The target is a DUF1232 domain-containing protein from Cryobacterium arcticum, possibly just one domain of it.

Target sequence: MDVFQKLIPGFWECLRAELVVPDQAEIDRLRASVPTYVESLGSNRESAMRLGEDLGLLHSGWESRAEEAQRIVRAVTVYFLDTEDNVPDYYLSGLKDDDHVIAAAFTALGLARAESA

Starting nanobody, numbered sequentially along the chain: QVQLQESGGGLVQAGGSLTLSCAVSGLVYSIFILGWFRQAPGKEREFVAAIKRVKGGTYYTDSVKGRFTISRDNAKNTVFLQMNSLKPEDTAVYYCAAQELTPNNKYDLPSNYDYWGQGTQVTVSS

Predicted complex (target, then binder):
């Protein structure tokens, strides 16, 4: 937890309340919502697809992850799903912020992101 | 199941202030937008303000910009509407509402909101 918090100091206030262990029904809904949300993002879809795939990796092996890791994975999934529907420039800092938060989760869990060409 | 409970309504003189509160309880996992709507007698329910639950983006109808402020206490699952410089035309029943995640979130459409409170009366006397 201390590693994750230190990687996202500008995001801590919006994430701290989301660092809870979800029940199975909640996490299943969140995981299923990721590809649905990505599909809804017209011109930003390619960038969001990569982040969706990263979230898929974070969710893989969910049942064997420690509670601290589960809290982090839930929090960053909820953060990604909190949409920016009235931003005129749809490829702005919103996806950069999502990328930062998701990358911090990989680092805190000791995981590598998929390679991009 | 999500439950919404408004409080803080009442009678106030024009130019005065009120704070409305909305307590959100139940299964809040999929709630991404919280909003305030109002309905005056003989009128349709209209959008007042909305807030994104996690990232905190705020939205207002034009007639309340600069006078009303929506905010949220993350720890208490409570949404607030601070209403300043109240006018007689703000007289209405105010409703708290919550919207689950959808692909095309419209924060200002009542039909997009899945859960509603029972409303609290705000009366502004001239």
């Amino acid at each position: 937890m201390d590693v994750f918090q230190k990687l996202i100091p500008g995001f801590w206030e919006c994430l701290r309340a989301e660092l809870v262990v979800p029940d199975q029904a909640e996490i299943d809904r969140l995981r299923a919502s990721v590809p649905t949300y990505v599909e809804s993002l017209g011109s930003n879809r390619e960038s969001a697809m990569r982040l969706g795939e990263d979230l898929g990796l974070l969710h893989s092996g969910w049942e064997s992850r420690a509670e601290e890791a589960q809290r982090i994975v839930r929090a960053v999934t909820v953060y990604f799903l909190d949409t920016e529907d009235n931003v005129p420039d749809y490829y702005l800092s919103g996806l950069k912020d999502d990328d930062h938060v998701i990358a911090a989760a990989f680092t805190a869990l000791g995981l590598a992101r998929a390679e991009s060409a | 199941q999500v439950q919404l409970q408004e409080s803080g309504g009442g009678l106030v003189q024009a130019g005065g202030s009120l704070t409305l509160s909305c307590a959100v309880s139940g299964l809040v996992y999929s709630i991404f937008i919280l909003g305030w709507f109002r309905q005056a007698p003989g009128k349709e329910r209209e959008f007042v303000a909305a807030i994104k639950r996690v990232k905190g983006g705020t939205y207002y109808t034009d007639s309340v910009k600069g006078r009303f402020t929506i905010s949220r206490d993350n720890a208490k699952n409570t949404v607030f509407l601070q209403m300043n410089s109240l006018k007689p035309e703000d007289t209405a029943v105010y409703y708290c509402a919550a919207q689950e995640l959808t692909p095309n979130n419209k924060y200002d459409l009542p039909s997009n909101y899945d859960y509603w409170g029972q409303g609290t009366q705000v009366t502004v006397s001239s």

All the structures and binding outcomes here come from computation, and none from measurement.

## Variant 1: position 32

We begin in the binder's CDR1 with p.Phe32Asn, and computed binding goes down. The phenylalanine rests against the target's Val78, Leu81 and Asp82, a largely hydrophobic patch. With asparagine, the complex cannot be modelled reliably, so we cannot read its contacts. A small polar amide is probably a poor substitute for the ring here.

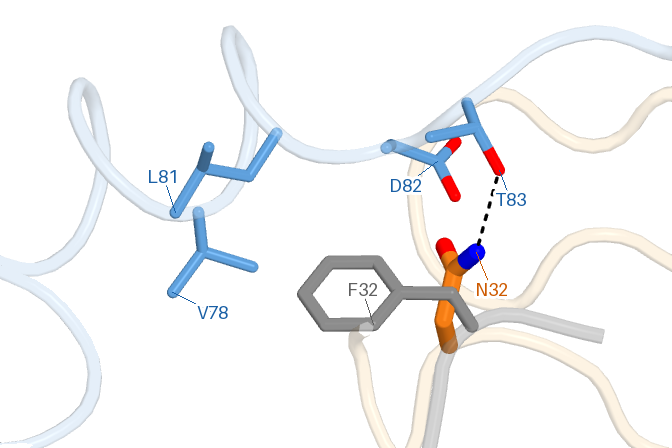
The site of p.Phe32Asn near target Val78, Leu81 and Asp82, with the old side chain gray, the new one orange and target residues blue. The close-ups each come from a single predicted structure, whose polar contacts are dashed; the discussion ignores those that don't recur across predictions.

## Variant 2: position 55

In CDR2, p.Lys55Asn is expected to give a much weaker binder. The lysine lies along the target's Tyr79 and Asp82, hydrogen-bonds to their backbone and forms a salt bridge with Asp98. Again, the variant's placement is uncertain. Asparagine is shorter and neutral, so it plausibly lacks both the reach and the charge this site calls for.

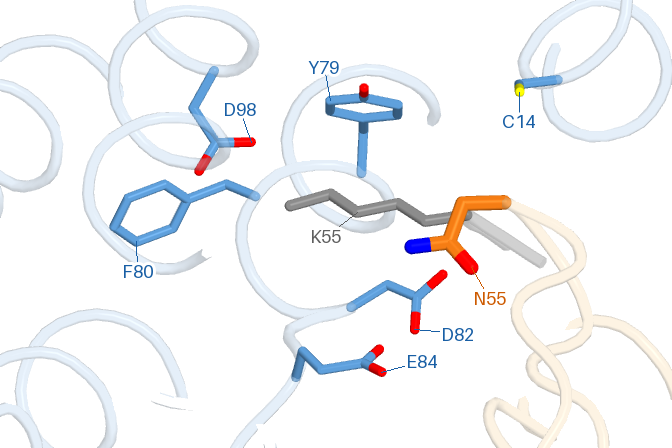
The mutation p.Lys55Asn, with target Tyr79, Asp82 and Asp98.

## Variant 3: position 29

With p.Tyr29Ser in CDR1, computed binding stays about level. The tyrosine leans on the target's Glu26, whereas serine makes a backbone hydrogen bond to the target's Arg74. One contact may offset the other, or the ring may contribute little at this stage. The starting design remains the running best.

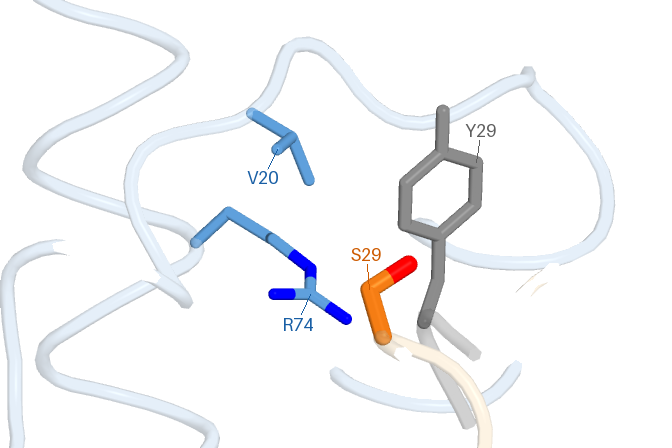
The mutation p.Tyr29Ser near target Val20 and Arg74, with the old binder laid onto the new pose.

## Variant 4: position 30

Next door, we try p.Ser30Arg, and computed binding goes up. Serine has no lasting contact with the target, but arginine forms a salt bridge with Asp23 and lies against Glu26. A long, positive side chain seems to suit this acidic patch. The binder's Tyr29 also gains a hydrogen bond to Asp23, and its Leu101 meets the target's Leu30. This variant becomes the running best.

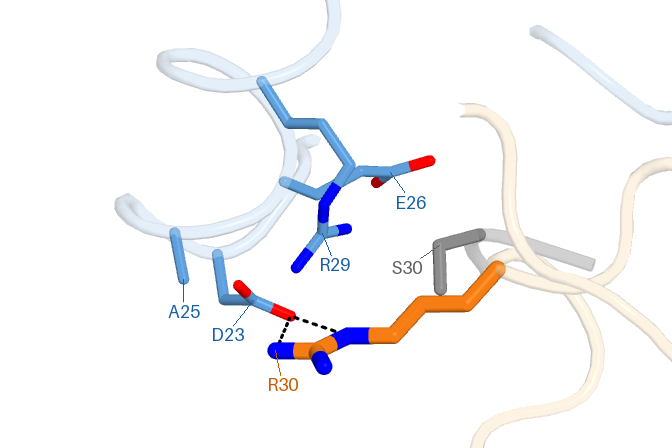
The mutation p.Ser30Arg near target Asp23, Glu26 and Arg29, with the old binder laid onto the new pose.

## Variant 5: positions 32 and 54

The variant combining p.Phe32Tyr in CDR1 and p.Val54Trp in CDR2 is expected to be a far weaker binder. In the running best, Phe32 touches the target's Leu81 and Asp82, while Val54 nestles among Glu18, Val78, Tyr79 and Asp82. No dependable arrangement emerges for the variant. Tryptophan may crowd the valine's site, but tyrosine's added hydroxyl could also interfere, and this pair cannot separate the two.

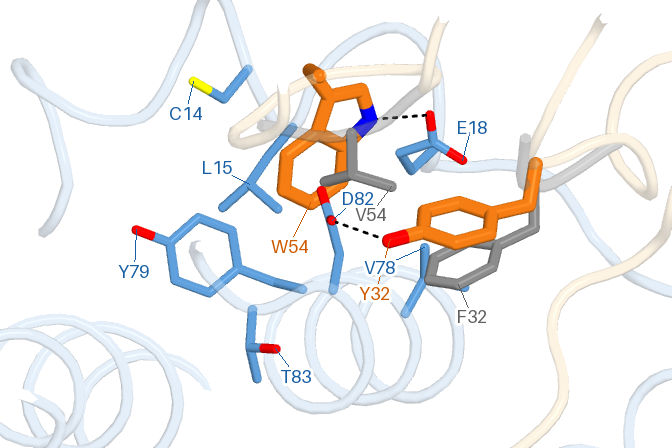
The mutations p.Val54Trp and p.Phe32Tyr, with target Glu18, Val78, Tyr79 and Asp82.

## Variant 6: position 30

Computed binding is essentially unchanged by p.Arg30Lys. Lysine keeps the salt bridge to the target's Asp23, though not the contact with Glu26. Elsewhere, the binder's Tyr29 loses a hydrogen bond to Asp23, and its Leu101 gains a backbone hydrogen bond to the target's Arg29. The shared positive charge is probably what matters at position 30. Arginine stays in the running best.

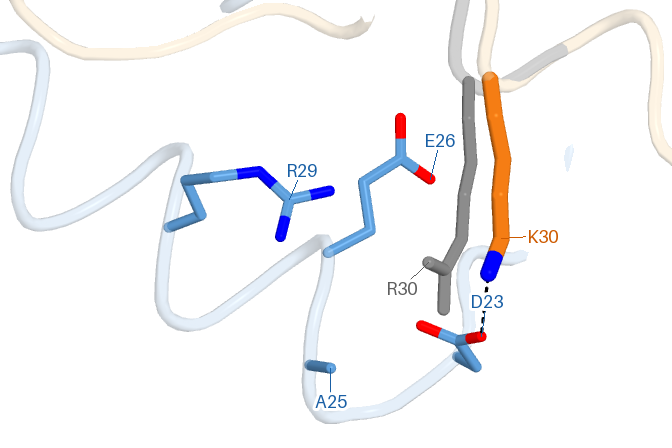
The mutation p.Arg30Lys, with target Asp23, Glu26 and Arg29.

## Variant 7: position 55

Back in CDR2, p.Lys55Thr sends computed binding sharply down. Here the lysine hydrogen-bonds to the target's Tyr90, on top of its links to Tyr79, Asp82 and Asp98. Threonine leaves the binder's position in doubt, as asparagine did. Both are short, neutral and polar, which suggests that hydrogen-bonding ability cannot replace lysine's length and charge.

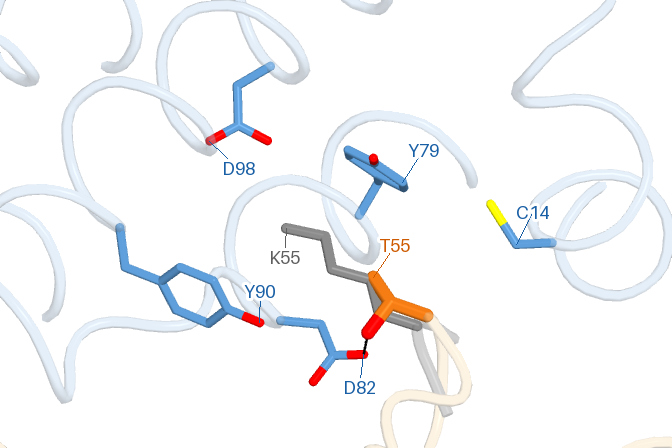
The mutation p.Lys55Thr, with target Tyr79, Asp82, Tyr90 and Asp98.

## Variant 8: position 57

The CDR2 mutation p.Gly57Lys is expected to give neither a stronger nor a weaker binder. Glycine makes no persistent target contact, and nor does lysine. The binder's Phe32 picks up the target's Val78, while its Lys52 loses a salt bridge to Asp85 and its Leu101 loses touch with Leu30. Extra positive charge apparently offers little without a partner, and we keep glycine.

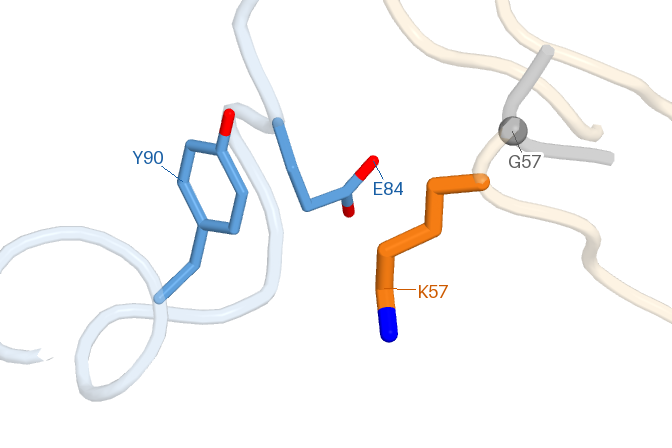
The mutation p.Gly57Lys, with target Glu84 and Tyr90.

## Variant 9: position 57

At the same position, p.Gly57Phe is expected to make a stronger binder. Where glycine offers no side chain, the ring settles against the target's Asp82, Thr83, Glu84 and Tyr90. Even charged residues have nonpolar carbons that a flat ring can cover, and that added contact probably outweighs a hydrogen bond lost between binder Lys52 and target Thr83. Phe57 joins Arg30 in the running best.

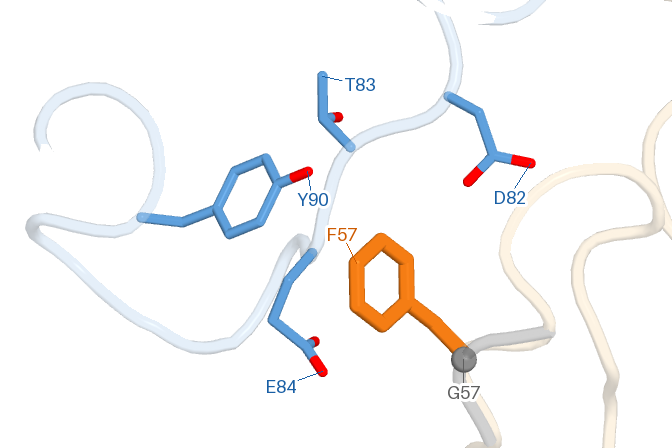
The mutation p.Gly57Phe, with target Asp82, Thr83, Glu84 and Tyr90.

## Variant 10: positions 27 and 57

When we pair p.Leu27Ile in CDR1 with p.Phe57Leu, computed binding goes down steeply. Leu27 only grazes the target's Asp23, and isoleucine has no regular contact. Leu57 retains the target's Thr83, Glu84 and Tyr90 but not Asp82, and the binder's Tyr59 loses its hold on Asp85 and Asn86. Leucine may support this region less well than a ring, although isoleucine might instead disturb CDR1. Neither mutation can be singled out.

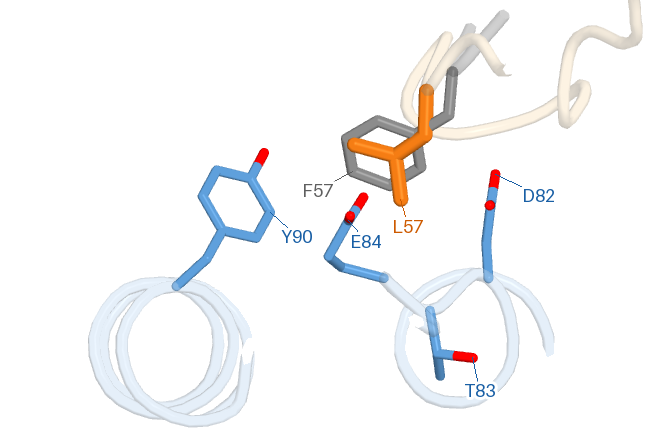
The mutation p.Phe57Leu, with target Asp82, Thr83, Glu84 and Tyr90.

## Variant 11: position 54

With p.Val54Ile, we get a variant that is expected to be a weaker binder. Isoleucine touches the same target residues as valine, Glu18, Val78, Tyr79 and Asp82, and keeps the backbone hydrogen bond to Asp82. The contacts therefore do not explain the drop. One possibility is a site so snug that even an extra carbon strains it.

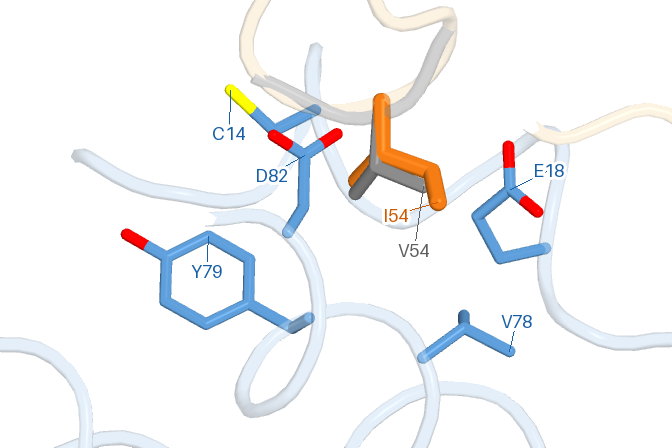
The mutation p.Val54Ile, with target Glu18, Val78, Tyr79 and Asp82.

## Variant 12: positions 27 and 101

Together, p.Leu27Asp in CDR1 and p.Leu101Phe in CDR3 bring computed binding down. Phe101 keeps leucine's contacts with the target's Leu30 and Leu81, adding Ser33 and a backbone hydrogen bond to Arg29. Asp27 gives up leucine's faint contact with target Asp23, and the binder's Tyr29 loses a hydrogen bond there. Negative charge near that acidic patch may be the cost, but the ring could also fit poorly despite touching more.

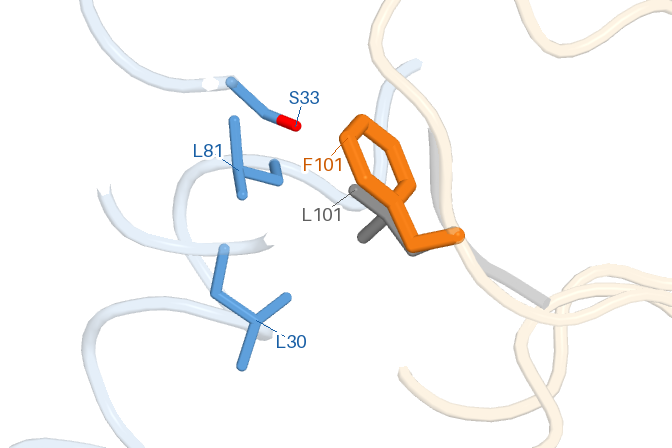
The mutation p.Leu101Phe, with target Leu30, Ser33 and Leu81.

## Variant 13: positions 29 and 59

Now we take p.Tyr29Phe in CDR1 with p.Tyr59Arg in CDR2, and computed binding goes down. By this point, Tyr29 touches the target's Val20, Pro22, Glu26 and Arg74 and hydrogen-bonds to Asp23. Phenylalanine, lacking the hydroxyl, retains only Val20 and a backbone bond to Arg74.

Arg59 forms a salt bridge with target Glu84 and still touches Asp85, but loses tyrosine's hydrogen bond to the Asp85 backbone and its contact with Asn86. The binder's Val54 and Tyr107 also lose contacts. Either mutation could be responsible, and since serine was tolerated at position 29 earlier, we cannot call that hydroxyl essential.

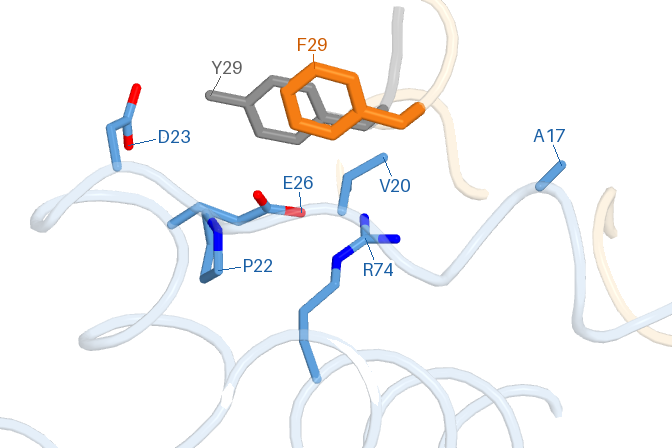
The mutation p.Tyr29Phe, with target Val20, Pro22, Asp23, Glu26 and Arg74.

## Variant 14: position 52

For p.Lys52Arg in CDR2, computed binding goes down a long way. Arginine still touches the target's Asp82 and hydrogen-bonds to the Thr83 backbone, but lysine's salt bridge to Asp85 disappears. So do hydrogen bonds from binder Tyr29 to Asp23 and binder Tyr59 to Asp85. Variant 8 lost the same salt bridge at no apparent cost, so arginine's bulkier tip may be unsettling the wider interface.

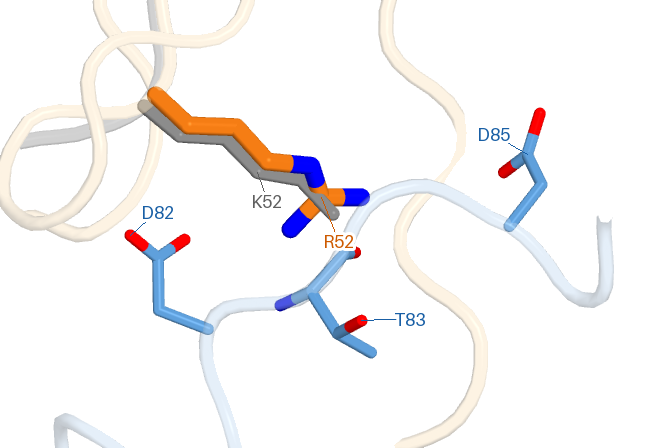
The mutation p.Lys52Arg, with target Asp82, Thr83 and Asp85.

## Variant 15: positions 53 and 112

With p.Arg53Lys in CDR2 and p.Asn112Gly in CDR3, computed binding goes up. Lysine preserves the salt bridge to the target's Glu18 without arginine's close approach to the positive Arg74. Position 112 has no sustained target contact either way. Less repulsion is a plausible explanation, although glycine could help by letting CDR3 adjust.

Other contacts shift too. Binder Phe32 trades the target's Leu81 and Asp82 for Val78, Phe57 leaves Tyr90, Tyr29 settles against Asp23, and Leu101 reaches the target's Arg29. Both mutations enter the running best.

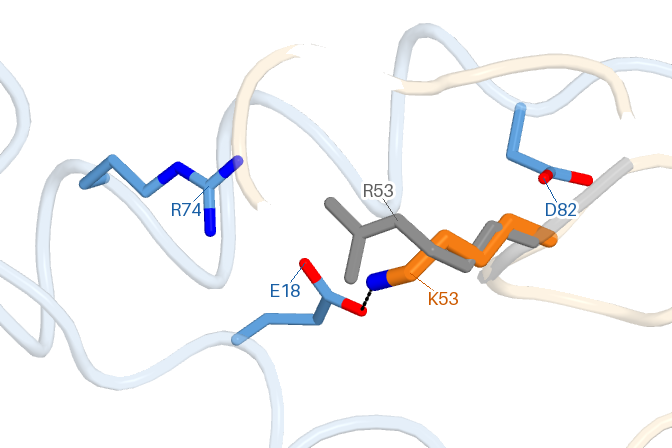
The mutation p.Arg53Lys, with target Glu18, Arg74 and Asp82.

## Variant 16: position 54

The mutation p.Val54Phe is expected to yield a much weaker binder. Valine still sits among the target's Glu18, Val78, Tyr79 and Asp82, while phenylalanine gives no trustworthy model of the complex. Taken with isoleucine, and more tentatively with the paired tryptophan, this suggests a site with no room to spare.

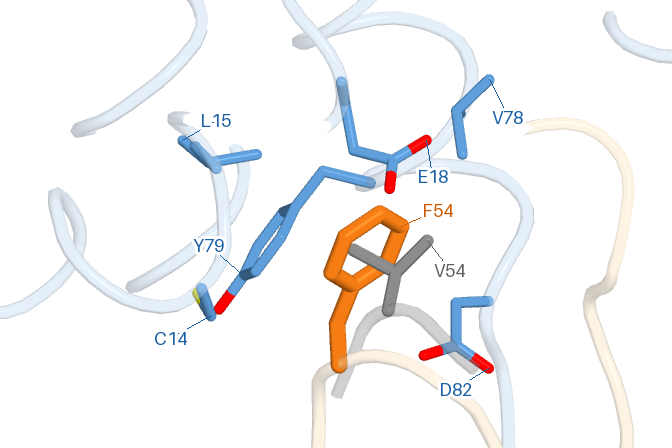
The mutation p.Val54Phe, with target Glu18, Val78, Tyr79 and Asp82.

## The overall best and the target's preferences

The overall best is variant 15, carrying p.Ser30Arg, p.Arg53Lys, p.Gly57Phe and p.Asn112Gly. It is expected to be a far stronger binder than the starting nanobody, and its interface is modelled with confidence.

Its sequence is: QVQLQESGGGLVQAGGSLTLSCAVSGLVYRIFILGWFRQAPGKEREFVAAIKKVKGFTYYTDSVKGRFTISRDNAKNTVFLQMNSLKPEDTAVYYCAAQELTPNNKYDLPSGYDYWGQGTQVTVSS

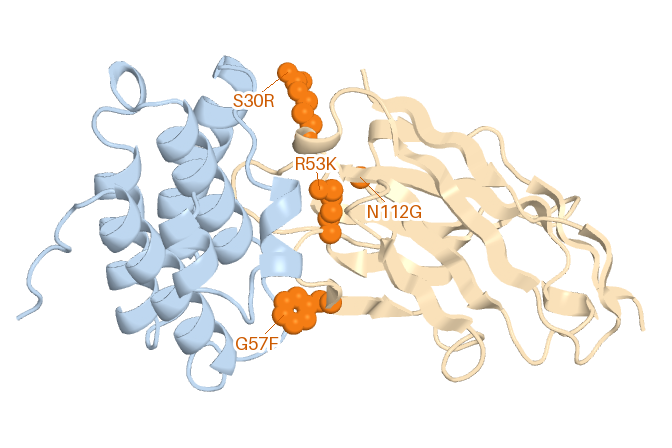
The whole final complex, with the target pale blue, the binder pale orange and side chains that differ from the start as orange spheres.

So what do the predictions favor? In the binder's CDR2, they favor lysine at 52 and 55, facing the target's Asp85 and Asp98, and a compact valine at 54. They favor an aromatic ring at 57, against target Thr83 and Glu84. Position 53 appears to suit a lysine that reaches Glu18 while avoiding Arg74, though it was only tested alongside Gly112.

In CDR1, they favor arginine or lysine at 30, opposite the target's Asp23, and phenylalanine at 32, beside Val78. The binder's Tyr29, Tyr59 and Leu101 also carry contacts and are reasonable to keep, on less direct evidence. Further along CDR3, the binder meets the target's Ser33, Tyr37 and Leu81 through positions left untested.

The predictions argue against asparagine at 32, arginine at 52, larger side chains at 54 and short, neutral ones at 55. On this acidic surface, they favor positive charge where it meets a partner and hydrophobic side chains sized to the space available.